# Substitutions in a minibinder against a CobW-like protein

Target, a cobalamin biosynthesis CobW-like protein from Bacillota (possibly a single domain of it): MCEKTKGWEVIILKILILGGFLGSGKTTVLLQLAHYLVEKSQNNKQSRVVIIENEIGQIGIDDKVLRGNGYEVQEIFSGCVCCSLNSDLISGIKDIQKATNPEWVIIEATGVAFPDKIAESLLMNLEIESRIIIIADAQRWKRIRIPLANLIEGQLKDAHLILINKTDLVDEQELTEVEADIYKLNSDAKIARISGIKPVEERILQVIKND

Starting minibinder, 72 residues: DDDEDEEIDRLIFALAQLLQRITNLVQYLMKRFKGDPRAQKIIRILIRLQQILERIIEVVEEEDRERRREAR

Modelled complex:
Amino acid sequence: MCEKTKGWEVIILKILILGGFLGSGKTTVLLQLAHYLVEKSQNNKQSRVVIIENEIGQIGIDDKVLRGNGYEVQEIFSGCVCCSLNSDLISGIKDIQKATNPEWVIIEATGVAFPDKIAESLLMNLEIESRIIIIADAQRWKRIRIPLANLIEGQLKDAHLILINKTDLVDEQELTEVEADIYKLNSDAKIARISGIKPVEERILQVIKND
Amino acid sequence: DDDEDEEIDRLIFALAQLLQRITNLVQYLMKRFKGDPRAQKIIRILIRLQQILERIIEVVEEEDRERRREAR
Repeated sequence: MCEKTKGWEVIILKILILGGFLGSGKTTVLLQLAHYLVEKSQNNKQSRVVIIENEIGQIGIDDKVLRGNGYEVQEIFSGCVCCSLNSDLISGIKDIQKATNPEWVIIEATGVAFPDKIAESLLMNLEIESRIIIIADAQRWKRIRIPLANLIEGQLKDAHLILINKTDLVDEQELTEVEADIYKLNSDAKIARISGIKPVEERILQVIKND
Repeated sequence: DDDEDEEIDRLIFALAQLLQRITNLVQYLMKRFKGDPRAQKIIRILIRLQQILERIIEVVEEEDRERRREAR
């Protein structure tokens, strides 16, 4: 609590970790989530949401569109999002808190990262709990599930929310099988279906915002 | 053609297995050599390789979808 602002609410930083394999639709979900969080922010700070990216430009985020809309993008180089360079991530978040003190930080993990290791590092070094959201690609699941079992299982096991994307590209039987397989890997996560050709439903974005 | 379908499935499977093996190596190095600057250099290179393999798998899958669309 800041004495200069006695009577003002203390803004506690909330951290979201968004994971999923390359091409799963992470960036599209990320942008919709960021816009939603800015729209629903209870304060009018310029940088209410900060997005931390591993490779800006290769993921297709246009930072000109993001600037001035209540959020900004911070790039952290050299795979710090994979938890091999946790000191860079930790330092980056501390700098962000000092500079803009945002309400939200969204970390876009690479498709090969283990989000639970990122979350563990944030908790141990900053005492900030984070939520893990994983985008799973229904269209590709059958081909990669077995050969990438360790990576996929590791990404899903501690997720709080799993969004099954590309549901427009598979039939209902296949989608049911994907859901059942995901449930076996993580029976505690909320699981929701999203489409690659439609906006993410507001009810899903509300779940992310509210806990 | 069924033979091409099986060959592409085997290719995707092999690339995914390679990605998994590199992933296991990265996890091993992070755990065994925590904080070692040489290991961190190697880990960064391996992570870049993982990302390249991830991209290769995506490209193979996209080319396969285009091929099947043209054949049918």

The site on the target combines loops carrying F21, L22, C82, V112, F114, P147 and L148, all largely nonpolar, with helical stretches carrying polar N150 and positively charged R140 and R143. The binder faces it with two helices. Every structure and binding effect described here is computed, and none is measured. Each design is made from the current lead, initially the starting sequence, and compared with it.

## F13L

F13, on binder helix 1, rests against the target's P147. What happens when leucine replaces it?

Prediction: The substitution is predicted to be severely damaging and is dropped. The binder can no longer be placed reliably on the target, a larger effect than the contact with P147 explains.

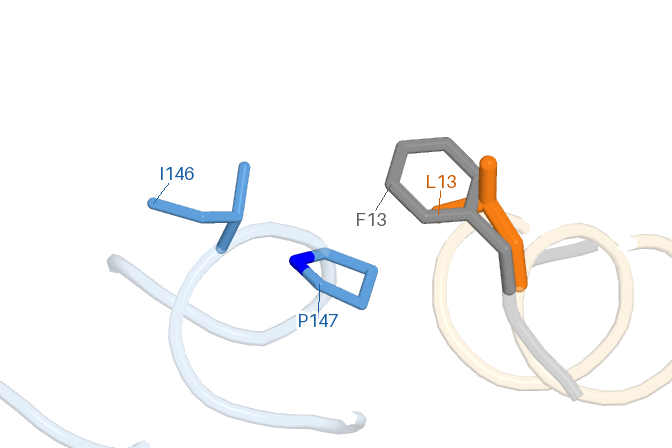
F13L overlaid on the earlier design's pose, with the old side chain in gray, the new one in orange, and target I146 and P147 in blue. The close-ups each come from a single predicted structure, whose polar contacts are dashed; the text goes by what most predictions agree on, which may be fewer bonds.

## I47K

I47, on binder helix 2, touches the target's C82. How does lysine fare here?

Prediction: This design comes out far behind and is set aside. No dependable binding arrangement emerges, possibly because lysine brings a charge to a nonpolar contact, where shedding its surrounding water is costly.

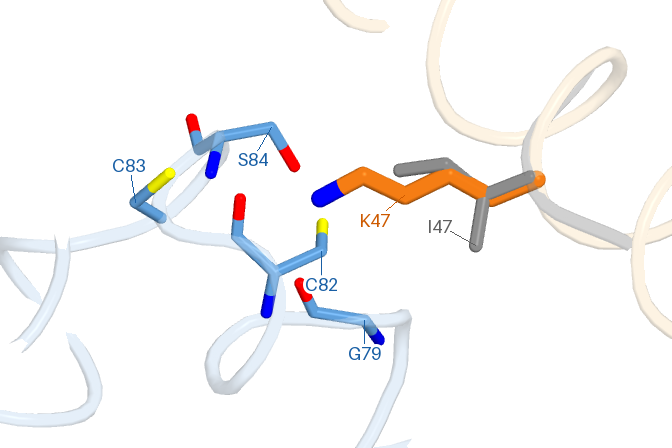
I47K overlaid on the earlier pose, with target G79, C82, C83 and S84.

## L19R

L19, on binder helix 1, lies against the target's F21 and L148. What does arginine do in its place?

Prediction: It is predicted to be highly damaging, so leucine stays. The binder's position becomes uncertain. A long, charged side chain probably fits poorly against these hydrophobic target residues.

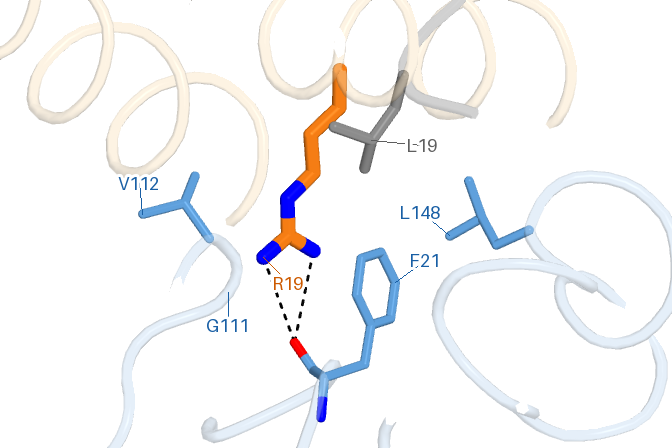
L19R with target F21, G111, V112 and L148.

## Q17E, M30I and D64E

On binder helix 1, Q17 touches target P147 and M30 meets target C82, C83 and S84. On helix 2, D64 forms a salt bridge with target R143. What if they become glutamate, isoleucine and glutamate, respectively?

Prediction: The combination falls far behind and is discarded. It yields no trustworthy model of the complex, and the effects of added charge, branching and length cannot be separated.

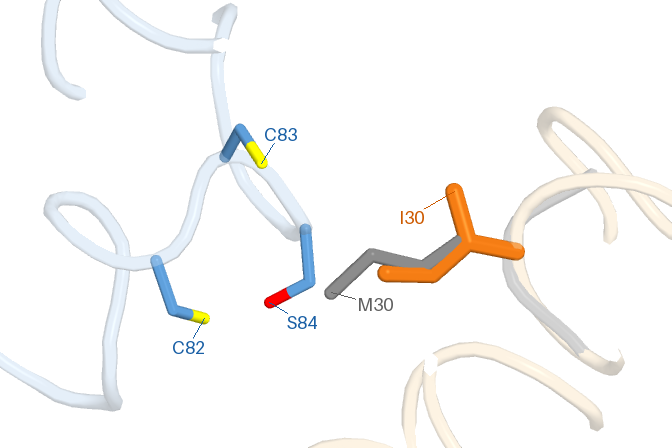
M30I overlaid on the earlier pose, with target C82, C83 and S84.

## A16L

A16, on binder helix 1, sits against the target's P147 and L148. How does the larger leucine compare?

Prediction: A16L is predicted to be advantageous, and this design becomes the current lead. L16 keeps those contacts and also reaches target R143 and I144, probably filling space that alanine leaves open. Elsewhere, binder E61 gains a salt bridge with target R143, while binder M30 leaves target S84 and binder E54 loses its hydrogen bond to the backbone of target L22.

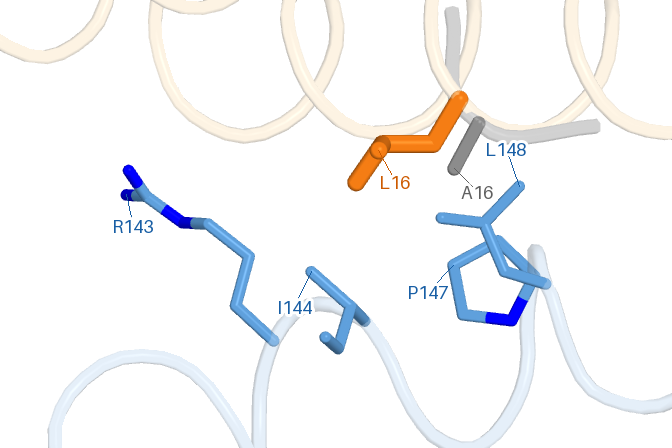
A16L with target R143, I144, P147 and L148.

## Q17N, I47F and E58Y

In the current lead, binder Q17 grazes target P147, while on helix 2, I47 meets target V81 and E58 meets target L22. What follows from asparagine, phenylalanine and tyrosine at these positions?

Prediction: The design comes out ahead, and all three substitutions are carried forward. N17 still only skims P147, F47 spreads across target G79, V81, V112 and A113, and Y58 lies on target G23. Broader coverage of the loops by aromatic rings is a plausible reason, though no single substitution can take the credit.

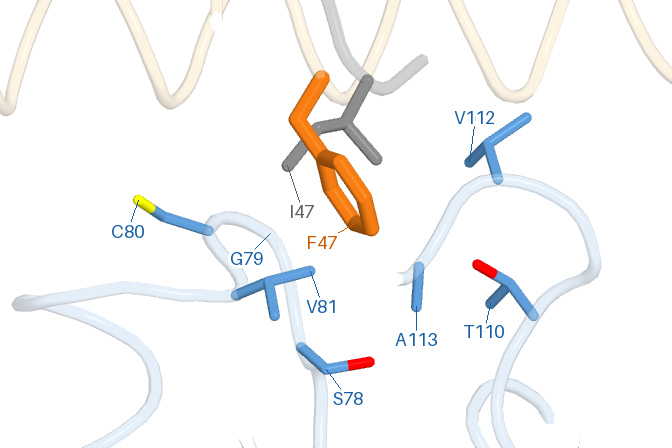
I47F with target S78, G79, C80, V81, T110, V112 and A113.

## Q50M

Q50, on binder helix 2, presses against the target's V112. What is the effect of methionine?

Prediction: This substitution is predicted to be advantageous and joins the current lead. M50 touches the same valine, which likely prefers a nonpolar neighbor to an amide. Binder V26 and M30 gain contact with target F114, and binder F47 trades target G79 and A113 for C83.

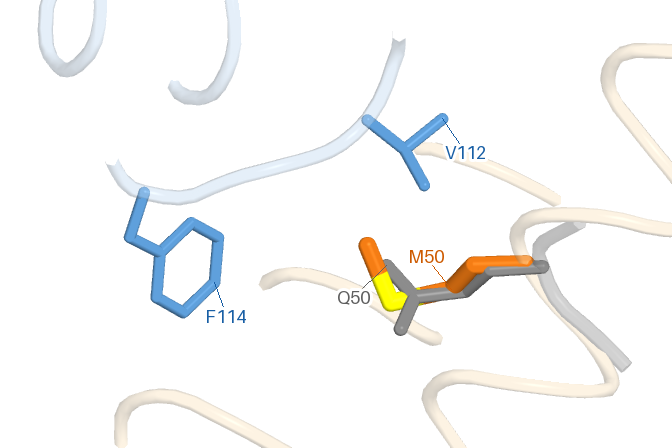
Q50M with target V112 and F114.

## E61Y

E61, on binder helix 2, forms salt bridges with the target's R140 and R143. How does tyrosine fare here?

Prediction: The design comes out behind, so glutamate stays. Y61 lies against both arginines, and binder L19 and E54 gain contact with target F21. That packing apparently does not make up for the lost charge pairing.

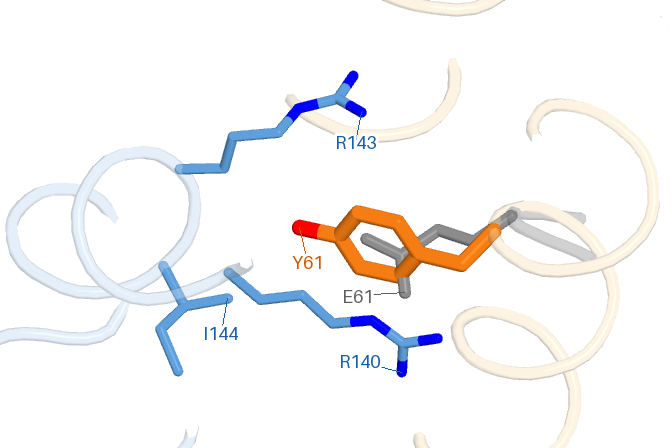
E61Y with target R140, R143 and I144.

## Q27I, E61Y and D64E

Q27, on binder helix 1, touches target F114. On helix 2, E61 pairs with target R140 and R143, and D64 now has no lasting partner. What do isoleucine, tyrosine and glutamate do together?

Prediction: They are predicted to be strongly damaging, and none is kept. I27 still meets F114, and Y61 again replaces salt bridges with packing. Binder E64 and E62 form new bridges to target R143 and R140, respectively. Binder L19 and E54 reach target F21, while binder Q51 loses target I56. The drop exceeds that of E61Y alone, suggesting a further cost from one or both companions, but the contacts do not reveal why.

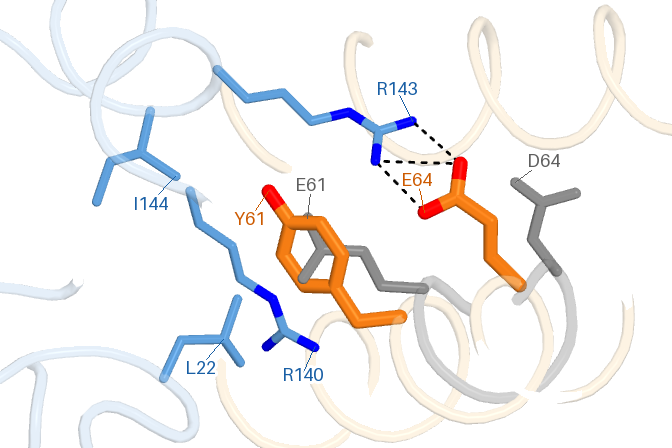
E61Y and D64E with target L22, R140, R143 and I144.

## N17Q

Binder N17 only brushes the target's P147. What happens on returning to glutamine?

Prediction: The reversal is predicted to be tolerated, with no real change, and the current lead keeps N17. Glutamine's contact is equally faint, which suggests that the earlier joint gain owes more to I47F, E58Y or both.

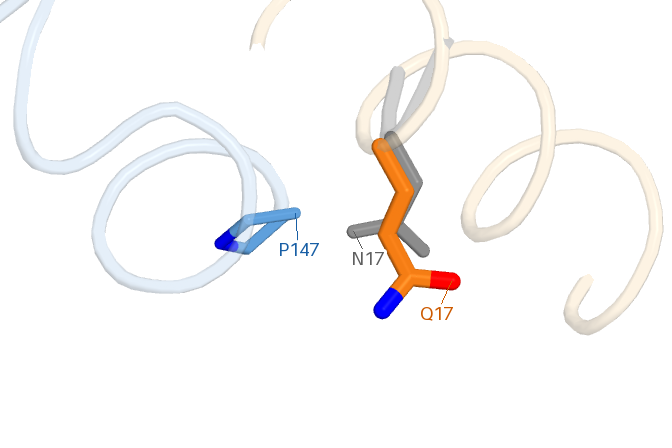
N17Q with target P147.

## Q40N

Q40, on binder helix 2, leans on the target's L85. How does the shorter asparagine compare?

Prediction: The two designs come out about level, and Q40 remains. Asparagine still reaches L85, so the exact length of this amide seems unimportant.

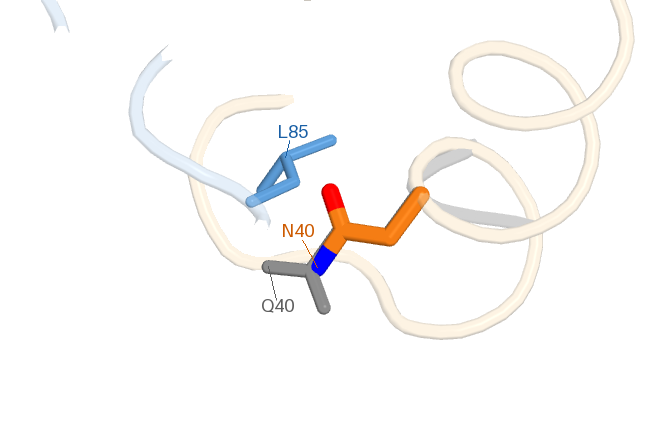
Q40N with target L85.

## F47Y

Binder F47 now sits among the target's C82, C83, V112 and F114. What does tyrosine's extra hydroxyl do?

Prediction: It is predicted to be damaging, and phenylalanine is retained. Y47 loses C83 while keeping the other contacts. As with lysine earlier, a polar group seems ill suited to this largely nonpolar patch, and the added bulk may also matter.

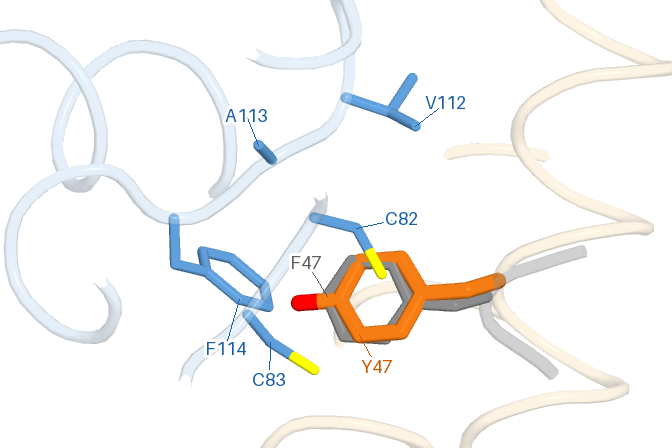
F47Y with target C82, C83, V112, A113 and F114.

## Q51I

Q51, on binder helix 2, touches the target's I56 and T110 and hydrogen bonds to the latter. What if it becomes isoleucine?

Prediction: The substitution is predicted to be tolerated, without an edge, and is not adopted. I51 still touches T110 but gives up I56 and the hydrogen bond, while binder R44 settles against target L85. The hydrogen bond may contribute little overall.

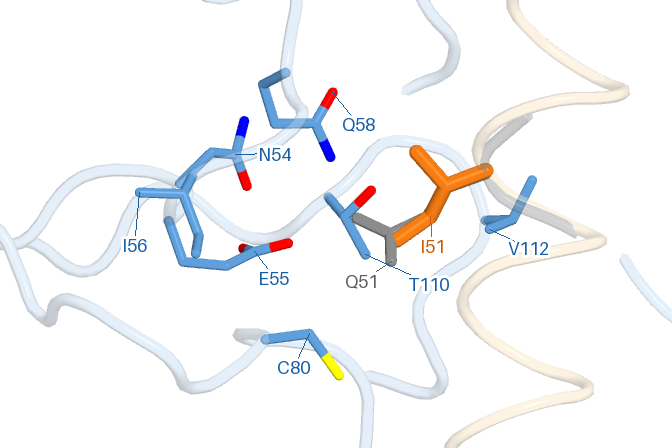
Q51I with target N54, E55, I56, Q58, C80, T110 and V112.

## R44M

R44, on binder helix 2, makes only glancing contact with the target's L85 in the current lead. How does methionine fare?

Prediction: The design comes out roughly even, so arginine stays. M44 fits against target C80 and L85, yet the added contact brings no predicted benefit, for reasons that are unclear.

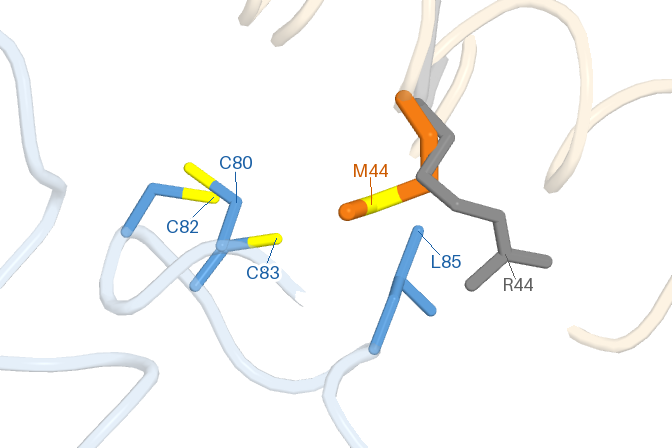
R44M with target C80, C82, C83 and L85.

## M30V, F47W and M50Y

Binder M30 touches target F114 and K117, binder F47 meets target C82, C83, V112 and F114, and binder M50 also rests on V112. What do valine, tryptophan and tyrosine do in their places?

Prediction: This design lands far behind and is not pursued. It has no convincing bound arrangement. Two larger side chains may crowd target V112, or valine may be too short to reach methionine's partners, but no substitution can be singled out.

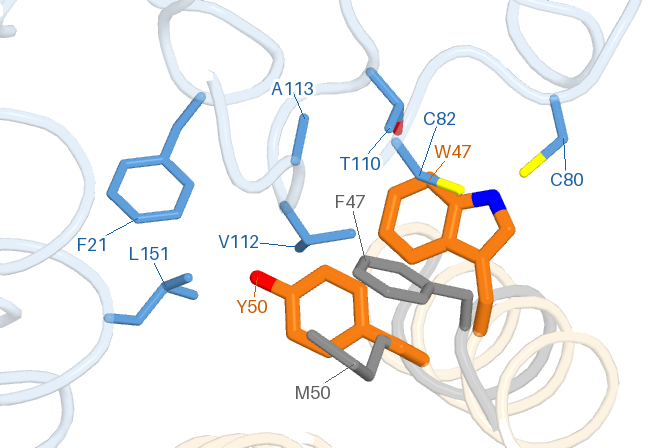
F47W and M50Y overlaid on the earlier pose, with target F21, C80, C82, T110, V112, A113 and L151.

## F13V

Binder F13 still rests against the target's P147. What happens with valine?

Prediction: F13V is predicted to be tolerated, making little difference, and F13 is kept. V13 has no consistent contact with the target, and binder Q51 loses target I56. The ring therefore seems dispensable in the current lead. Leucine's large penalty arises in the starting sequence, a different background, and the contacts leave the contrast unexplained.

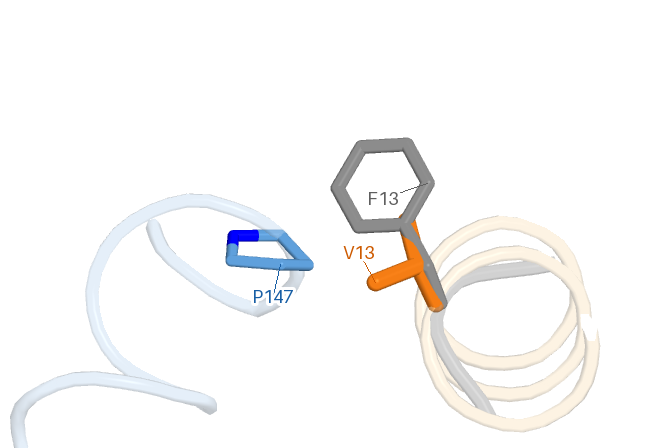
F13V with target P147.

## Q51V

Binder Q51 contacts the target's I56 and T110, with a hydrogen bond to T110. How does the smaller valine compare?

Prediction: It comes out on a par with the current lead, which is unchanged. V51 touches both residues without the hydrogen bond, again suggesting that nonpolar contact serves about as well here.

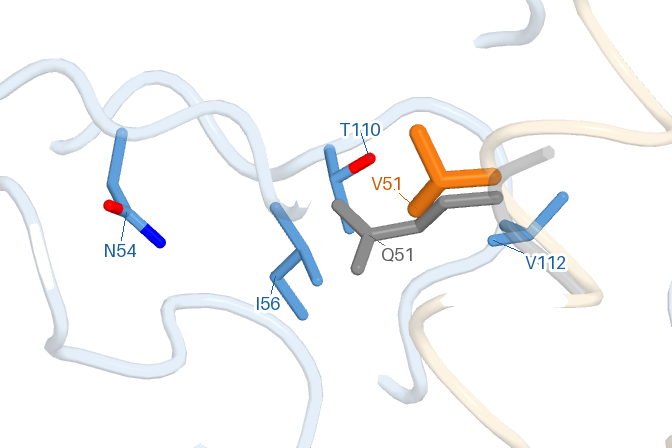
Q51V with target N54, I56, T110 and V112.

## A16L, Q17N, I47F, Q50M and E58Y together

The best design overall is the one reached with Q50M. It carries these five substitutions and comes out far ahead of the start in the prediction, with a confidently modelled interface.

Its sequence: DDDEDEEIDRLIFALLNLLQRITNLVQYLMKRFKGDPRAQKIIRILFRLMQILERIIYVVEEEDRERRREAR

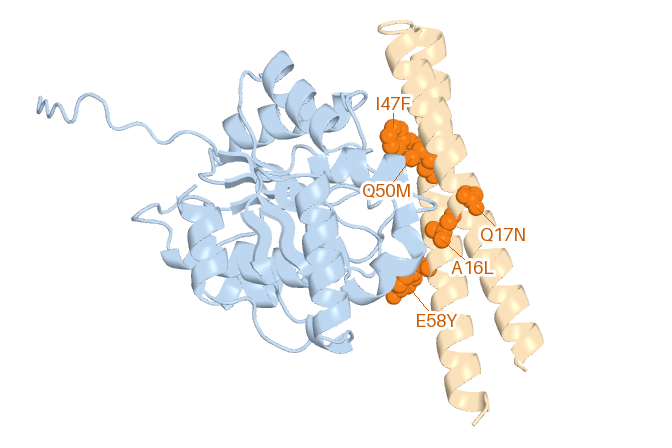
The whole final complex, with the target in pale blue, the binder in pale orange, and side chains that differ from the start as orange spheres.

## What does this target want from a binder?

The predictions favor a hydrophobic center. On binder helix 1, that means leucine over alanine at 16, against target I144, P147 and L148, and leucine over arginine at 19. On helix 2, it means methionine at 50 against target V112, and phenylalanine at 47 among target C82, C83, V112 and F114. Binder Y58 covers target L22 and G23, though its own contribution is not isolated.

Beside this center, the predictions favor a negatively charged glutamate at binder position 61, paired with target R140 and R143. In the model, binder D9 also pairs with R143, binder Q20 hydrogen bonds to the backbone of target A149, N150 and L151, and binder N24 bonds to N150, but no design tests these positions. Binder positions 17, 40, 44 and 51 accept the single substitutions tried.

The predictions argue against positive charge at binder positions 19 and 47, tyrosine at 47 or 61, and the combination of larger rings at 47 and 50 with valine at 30. Both combinations containing D64E also fare poorly, without a clear culprit, and position 13 calls for caution, given its conflicting results. Overall, they favor matching each side chain's chemistry to its patch of the target over simply adding contacts.